Researcher: The target is a PqqD family protein from an Oscillospiraceae bacterium: MKLKYNFVMNKVADKTVAVAVGDDLANFGGFIKMNDTGAFIFGLLKKDITKEEIINAVMNEYEGVTKPEAEASVSEFLDQLKQSDVIE

The starting antibody Fv, with heavy (HC) and light (LC) chains each numbered sequentially, is: VH: QVQLQQPGTDLVKPGASVKLSCKASGYTSKFLQFHWVKQRPGQGLEWIGNIDTLFGDPNQNEKFKNKATLTVDKSSSTAYMHLSSLTSEDSAVYYCAILIGQVLYWGQGTTLTVSS VL: DIVMTQSQKFMSTSVGDRVSVTCKASQNVNSRVAWYQQKPGQSPKALIYSASNRASGVPDRFTGSGSGTDFTLTISDVQSEDLTEYFCEQLYSLSSTFGGGTKLEIK

This is the structural model for those sequences.
């Protein structure tokens, strides 16, 4: 799975903002605001990656996160992106 | 192509609340970012805030954080703005708009009159 | 907040002239500036996005320029229907802001 559009990501205060670039700028409406965890997962989706690989990356990046917690959080985030047609 | 449907007018009493709606149609993306803008008669444009259909987490002008509450219904592609504790200062045209690329595409606005 | 300043509230011009409306940002906004036209009793209409790109259906007499903090909307060969109000907007921060507006009037 992979992001449908090319995004540039910038930190703005305590949030990260993703904006479509190049030809995708004309076709994607607006910017996406995310917290740090969402931004980490979103960044991984710039390349083709599996859900299990995302779960493992979250567990390696964030101390004290159990596998069930990471799986639930990643699954919810990916479902939101799918419903908004942001990932392939 | 994209069309935004707003009620044309609303008349309310001071101290009441109102919920303004904005329905988007004719846009193919499931991602919609709605913006709300206030314009009092003969005055400029004042940005209130935005909200998107992805996470539903609003960004608001601090001036309006205790006046306006932004919500979105993803299934109907409809944004809502709830205005509370209305006074004559809230009488204005309230536009909704959709951010496509890096520019807003505007609805016709709702003229809100708070009569004393 | 990023303040967008349109220093001229009113500008006089004539049909056929070239006029430039300016907008200054209080900090660097890269090219994240849009321009809107608003006729009396109507909603704003998109003219320019990303500082210099015309929105769909906008006549080529409208051009946008600038980056960073200084932005200009130029109207060449002004038409009578162009004698109305123009707003800039920054879309760089999460809290968007508008300029105060510039009304073009007949000289």
């Amino acid at each position: 799975m992979k992001l449908k559009y090319n995004f540039v990501m910038n930190k703005v205060a305590d949030k990260t903002v993703a904006v479509a670039v190049g030809d995708d700028l004309a076709n994607f409406g607006g910017f996406i605001k995310m917290n740090d965890t969402g931004a980490f997962i979103f960044g991984l989706l710039k390349k083709d990656i599996t859900k299990e690989e995302i779960i493992n990356a979250v567990m390696n990046e964030y101390e004290g996160v159990t596998k069930p917690e990471a799986e639930a959080s990643v699954s919810e985030f990916l479902d939101q992106l799918k419903q908004s047609d942001v990932i392939e | 192509q994209v069309q935004l449907q707003q009620p044309g007018t609303d008349l309310v009493k001071p101290g009441a609340s109102v919920k303004l709606s904005c329905k988007a149609s004719g846009y193919t993306s499931k991602f919609l970012q709605f913006h709300w803008v206030k314009q009092r008669p003969g005055q400029g444009l004042e940005w209130i805030g935005n909200i998107d259909t992805l996470f539903g987490d609003p960004n608001q002008n601090e001036k309006f954080k205790n006046k306006a509450t932004l919500t979105v219904d993803k299934s109907s592609s409809t944004a809502y703005m709830h205005l509370s504790s209305l006074t004559s200062e809230d009488s204005a045209v309230y536009y909704c708009a959709i951010l496509i690329g890096q520019v807003l595409y505007w609805g016709q606005g709702t003229t809100l009159t708070v009569s004393s | 907040d990023i303040v967008m300043t349109q220093s001229q509230k009113f500008m006089s011009t004539s049909v056929g002239d070239r006029v430039s409306v300016t907008c200054k940002a209080s900090q660097n906004v890269n090219s994240r500036v849009a321009w809107y036209q608003q006729k009396p009793g109507q909603s704003p209409k998109a003219l320019i996005y990303s500082a210099s790109n015309r929105a769909s259906g906008v006549p080529d007499r409208f051009t946008g320029s600038g980056s960073g903090t200084d932005f200009t909307l130029t109207i060449s060969d002004v038409q009578s229907e162009d004698l109305t109000e123009y707003f800039c907007e920054q879309l760089y921060s999460l809290s968007s802001t508008f300029g105060g507006g510039t009304k073009l009037e007949i000289k």

Modeller: All structures and binding effects here are computed rather than measured, and may be mistaken.

Researcher: How would you sort HC p.Gln33Met, p.Asp52Glu and p.Gly56Asp together: stronger, weaker or no change?

Modeller: No predicted change, so the template stays. HC Met33 packs against target Gly30 and Phe31 but gives up glutamine's hydrogen bond to the Phe31 backbone, possibly an even trade. HC 52 only grazes the target either way, and HC 56 makes no lasting contact.

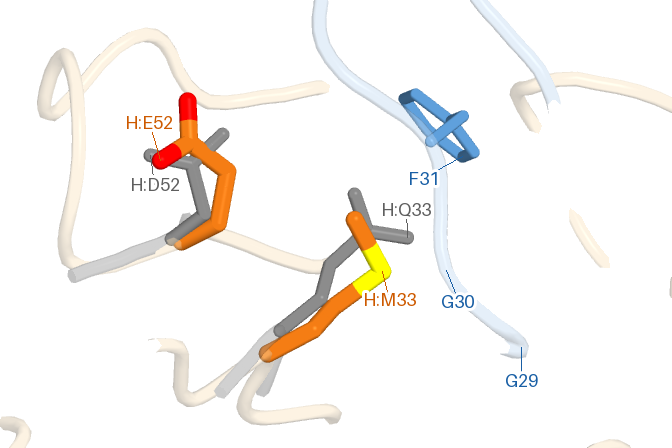
HC p.Gln33Met and p.Asp52Glu near target Gly29, Gly30 and Phe31, with old side chains gray, new ones orange and target residues blue. The close-ups each come from a single predicted structure, whose polar contacts are dashed; the description keeps to bonds found in a majority of the models.

Researcher: Would I regret ordering HC p.Leu54Phe and p.Gly101Lys with LC p.Arg32Met?

Modeller: Probably; predicted binding gets far worse, and no reliable complex emerges. In the template, HC Leu54 nestles against target Ile32, Gln80 and Leu81, while the other two positions hardly reach the target. Added bulk may be the trouble, but no single mutation can be blamed.

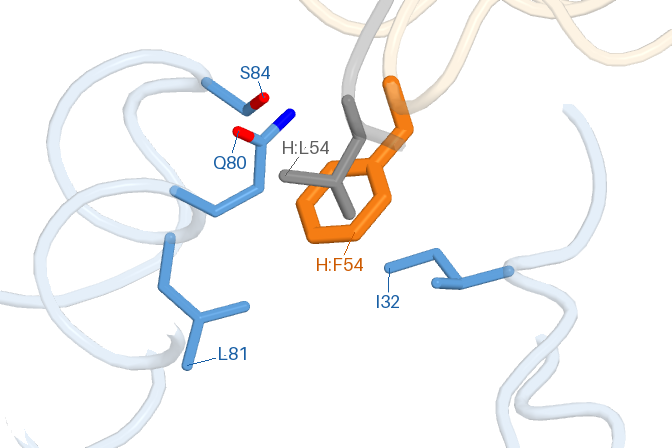
HC p.Leu54Phe with target Ile32, Gln80, Leu81 and Ser84.

Researcher: Does HC p.Asp57Tyr bring about stronger binding than the template's?

Modeller: Yes, stronger binding is predicted, and this becomes the template. In CDR-H2, aspartate's salt bridge to target Lys33 gives way to a ring lying against Lys15, Lys33 and Met34. Lysines have long hydrocarbon stems, and covering them may be worth more than pairing with one charge. HC Gly101 also gains a backbone hydrogen bond to target Gly29.

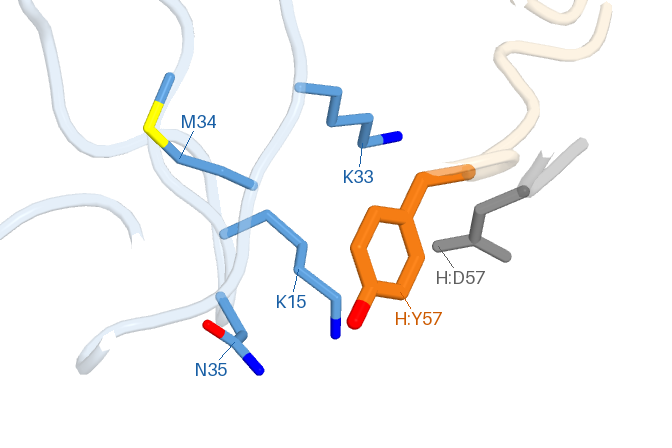
HC p.Asp57Tyr with target Lys15, Lys33, Met34 and Asn35.

Researcher: If we introduce LC p.Tyr92Phe, should we expect improvement?

Modeller: No, expect no meaningful change, and we keep tyrosine. Either ring in this CDR-L3 position only brushes target Phe31, so the hydroxyl seems to contribute little.

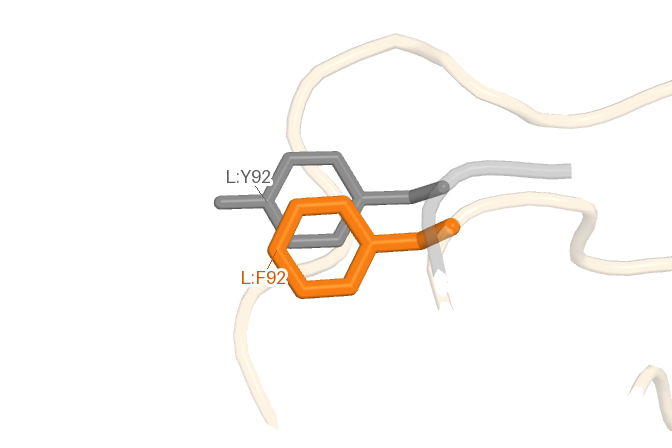
LC p.Tyr92Phe, with no target residue near enough to draw.

Researcher: Does HC p.Gly101Asn weaken binding?

Modeller: Yes, greatly, in the prediction. The backbone hydrogen bond from CDR-H3 to target Gly29 disappears, and asparagine merely skims Ala26. HC Leu99 and LC Arg32 lose packing too, suggesting that glycine lets the loop approach closely.

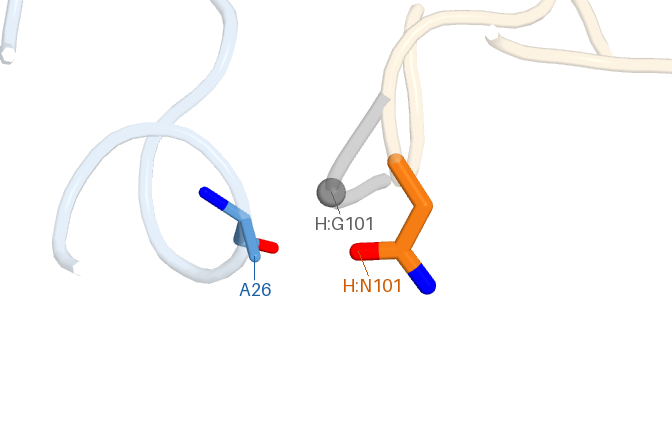
HC p.Gly101Asn with target Ala26.

Researcher: Is HC p.Tyr57Gly likely to be harmful?

Modeller: Yes, likely very harmful; no dependable binding arrangement is predicted. Glycine has no side chain to cover target Lys15, Lys33 and Met34, and it may also loosen CDR-H2.

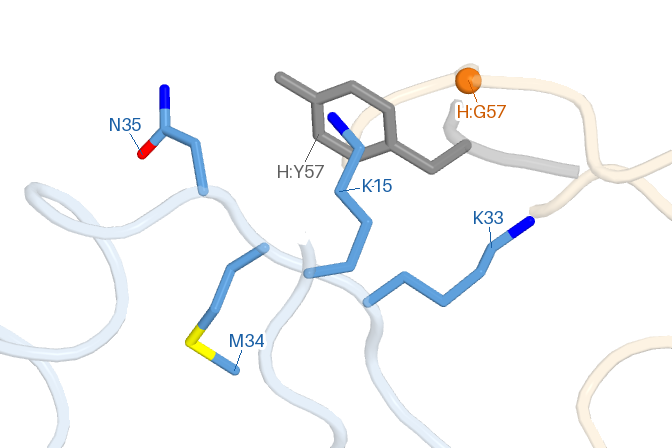
HC p.Tyr57Gly with target Lys15, Lys33, Met34 and Asn35.

Researcher: Where does HC p.Gly101Asp fall: stronger, weaker or unchanged?

Modeller: Weaker in the model, though less drastically than asparagine. The bond to target Gly29 goes again, leaving only glancing contact with Ala26, Gly29 and Gly30. Neutral and charged replacements both fare poorly, which points to limited room or a backbone shape that favors glycine.

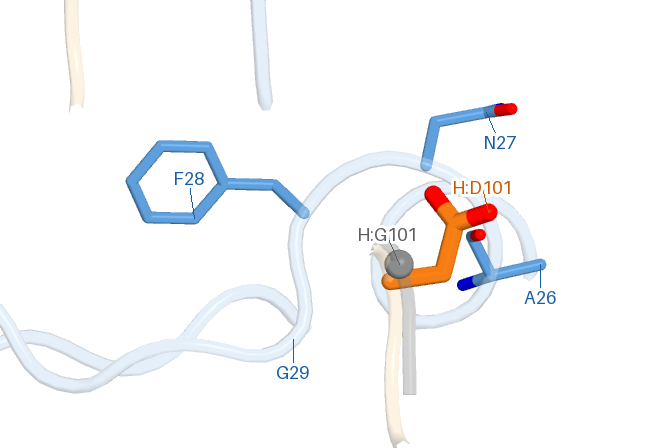
HC p.Gly101Asp with target Ala26, Asn27, Phe28 and Gly29.

Researcher: Is LC p.Leu94Asp something I'd regret ordering?

Modeller: Probably; predicted binding gets worse. This CDR-L3 leucine rests on a hydrophobic patch of target Val12, Val17 and Phe31. Aspartate loses Val12 and puts a charge against the other two, where shedding water is presumably costly. HC Gly101 also loses its bond to target Gly29.

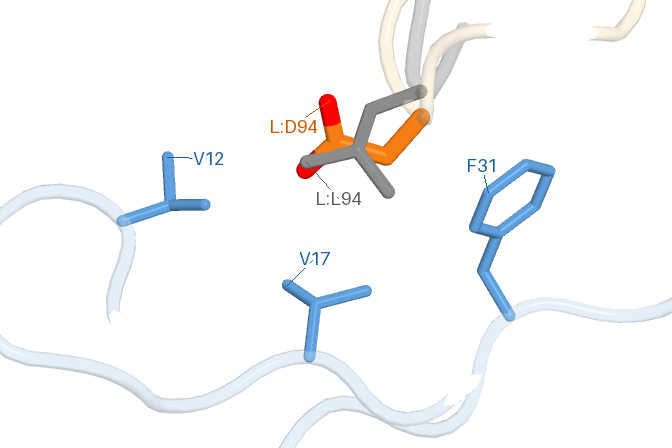
LC p.Leu94Asp with target Val12, Val17 and Phe31.

Researcher: Do HC p.Asp52Glu and p.Leu54Thr with LC p.Ser93Thr give stronger binding?

Modeller: Yes, the prediction improves, and all three enter the template. HC Glu52, one carbon longer than aspartate, now packs against target Phe31 and Ile32, which it did not do in the first variant. HC Thr54 keeps Ile32 and Leu81, drops Gln80 and hydrogen-bonds to Ser84 on the target helix. LC Thr93 has no persistent contact. More HC residues gather around target Phe31, although HC Gly101 loses its hydrogen bond. This variant alone cannot apportion the credit.

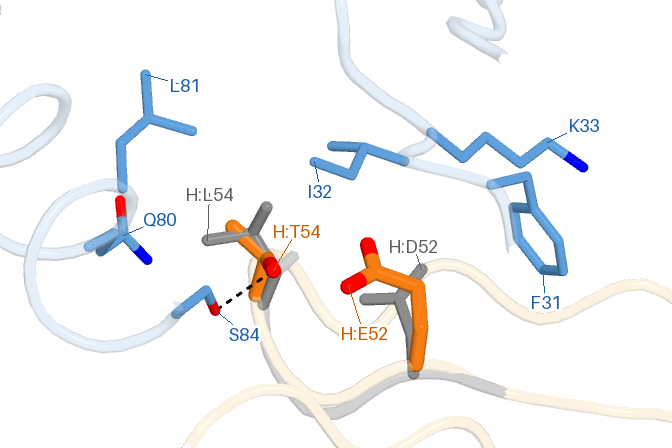
HC p.Leu54Thr and p.Asp52Glu with target Phe31, Ile32, Lys33, Gln80, Leu81 and Ser84.

Researcher: Should we expect HC p.Pro58Tyr to improve the binder?

Modeller: No, expect a steep decline, with no convincing docked structure. The backbone of HC Pro58 hydrogen-bonds to target Lys33. Proline's rigidity may hold that stretch of CDR-H2 in position, which tyrosine might not do.

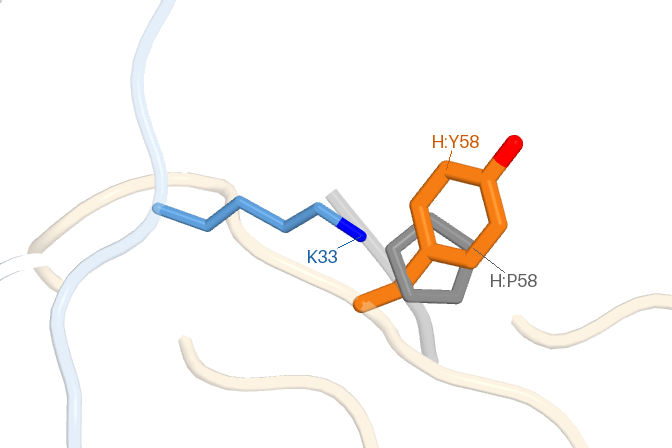
HC p.Pro58Tyr, laid onto the template's pose, with target Lys33.

Researcher: Do HC p.Lys30Asp, p.Phe31Tyr and p.Tyr57Asn together weaken binding?

Modeller: Yes, sharply, as modelled. HC 30 touches target Gln83 either way. HC Tyr31 gains a hydrogen bond to the backbone of target Phe31, while HC Gln33 loses its own. HC Asn57 bonds to the target Lys33 backbone but abandons Lys15 and Met34. Losing that ring is a plausible cause, though the mutations are not separated.

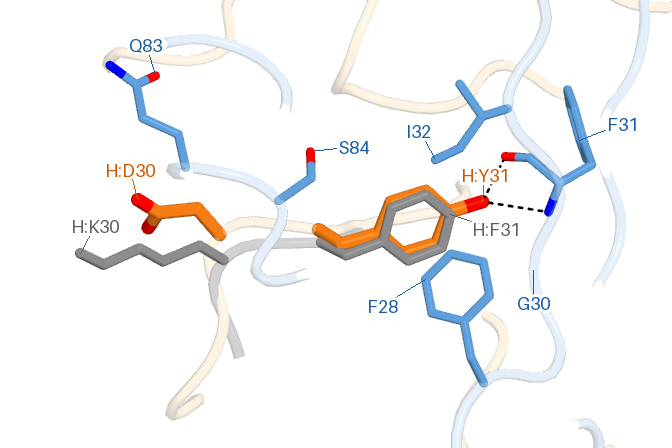
HC p.Phe31Tyr and p.Lys30Asp with target Phe28, Gly30, Phe31, Ile32, Gln83 and Ser84.

Researcher: Is LC p.Leu94His likely to hurt binding?

Modeller: No, it is predicted to help and joins the template. Leucine in this template reaches only target Val17 and Phe31; histidine also reaches Val12. Its flat, mostly uncharged ring may cover the patch in a way aspartate cannot. HC Glu52 also gains a hydrogen bond to the backbone of target Lys33.

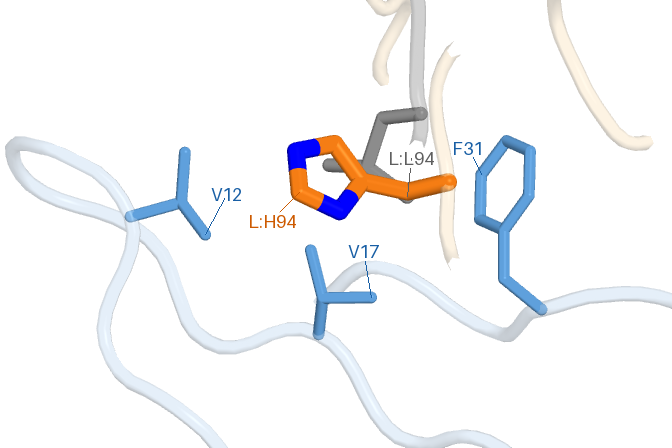
LC p.Leu94His with target Val12, Val17 and Phe31.

Researcher: Which bin takes HC p.Glu52Asp, p.Thr54Leu and p.Tyr57Asp together: stronger, weaker or no change?

Modeller: Much weaker, by prediction. These restore the starting CDR-H2. HC Asp52 scarcely meets the target, HC Leu54 cannot hydrogen-bond to target Ser84, and HC Asp57 recovers the Lys33 salt bridge but loses the broad packing. LC His94 evidently cannot compensate.

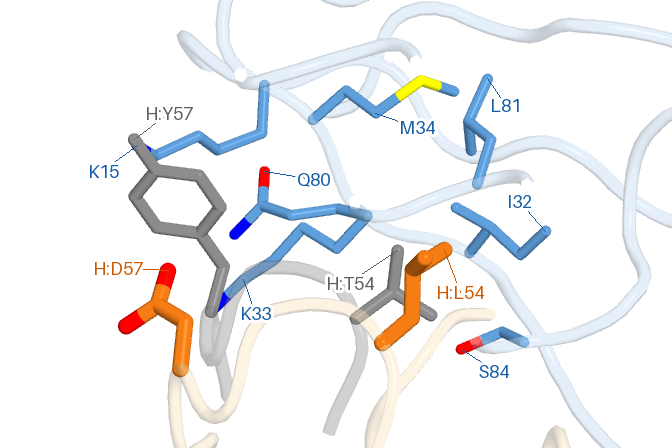
HC p.Thr54Leu and p.Tyr57Asp with target Lys15, Ile32, Lys33, Met34, Gln80, Leu81 and Ser84.

Researcher: Would I regret ordering HC p.Glu52Asp alone?

Modeller: Probably; predicted binding gets far worse. The charge is the same, but the shorter side chain loses its packing on target Phe31 and Ile32 and its bond to the Lys33 backbone. HC Gln33 and Asn50 also stop packing on target Phe31. Reach appears to matter in this template, although glutamate brought no evident gain among the first variant's mutations.

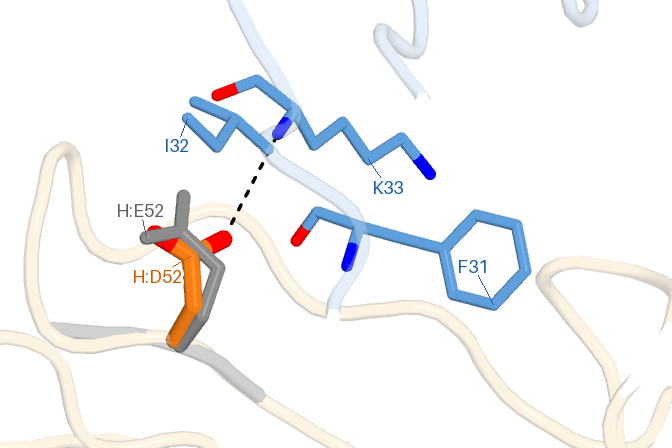
HC p.Glu52Asp with target Phe31, Ile32 and Lys33.

Researcher: Does HC p.Thr54Asn bind more strongly than the template?

Modeller: No, modelled binding weakens greatly. Asparagine keeps the hydrogen bond to target Ser84 and finds Gln80 and Gln83, but leaves Ile32 and Leu81. HC Glu52 loses its hold on target Ile32 and Lys33 as well. Threonine probably fits because it offers a methyl group for the hydrophobic residues alongside a hydroxyl for the serine.

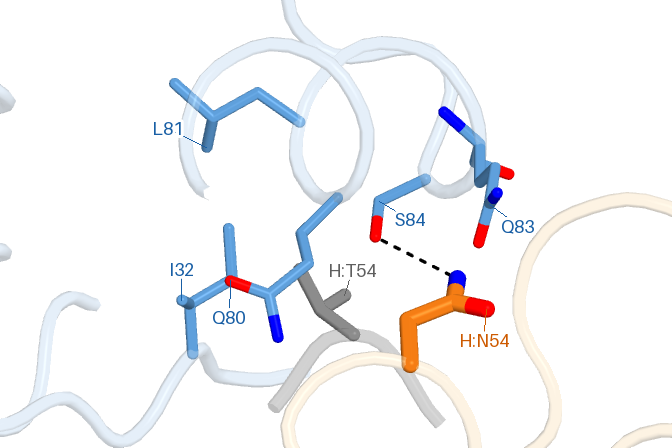
HC p.Thr54Asn with target Ile32, Gln80, Leu81, Gln83 and Ser84.

Researcher: Which design comes out best overall?

Modeller: The one carrying HC p.Asp52Glu, p.Leu54Thr and p.Asp57Tyr with LC p.Ser93Thr and p.Leu94His. It is predicted to bind far better than the start, with a confidently modelled interface: VH: QVQLQQPGTDLVKPGASVKLSCKASGYTSKFLQFHWVKQRPGQGLEWIGNIETTFGYPNQNEKFKNKATLTVDKSSSTAYMHLSSLTSEDSAVYYCAILIGQVLYWGQGTTLTVSS VL: DIVMTQSQKFMSTSVGDRVSVTCKASQNVNSRVAWYQQKPGQSPKALIYSASNRASGVPDRFTGSGSGTDFTLTISDVQSEDLTEYFCEQLYTHSSTFGGGTKLEIK

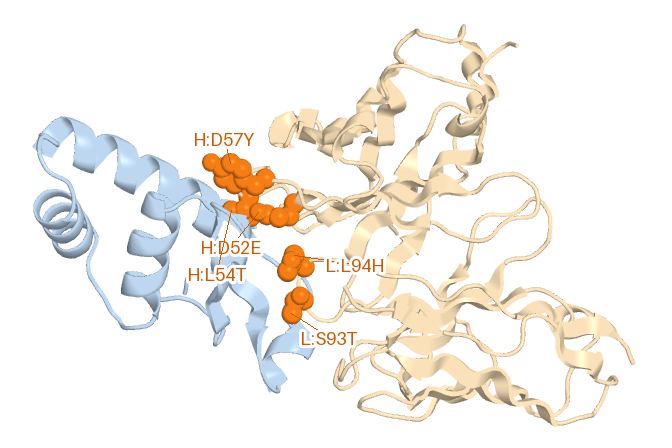
The final complex, with the target pale blue, the binder pale orange and side chains that differ from the start as orange spheres.

Researcher: What does this target want from a binder?

Modeller: The predictions favor close packing along target Phe31 to Met34 and the neighboring helix, mostly by CDR-H2. They favor glutamate's reach at HC 52, a compact side chain with both polar and nonpolar parts at HC 54, and tyrosine's ring at HC 57, with HC Phe55 resting on target Ile32, Met34 and Phe77. Histidine at LC 94 suits the patch of target Val12, Val17 and Phe31, while LC 92 tolerates either ring tried.

They argue against replacing HC Pro58 or Gly101, shortening HC 52 or 57, and putting aspartate at LC 94 or asparagine at HC 54. Here, a hydrogen bond or salt bridge seems a poor exchange for lost packing.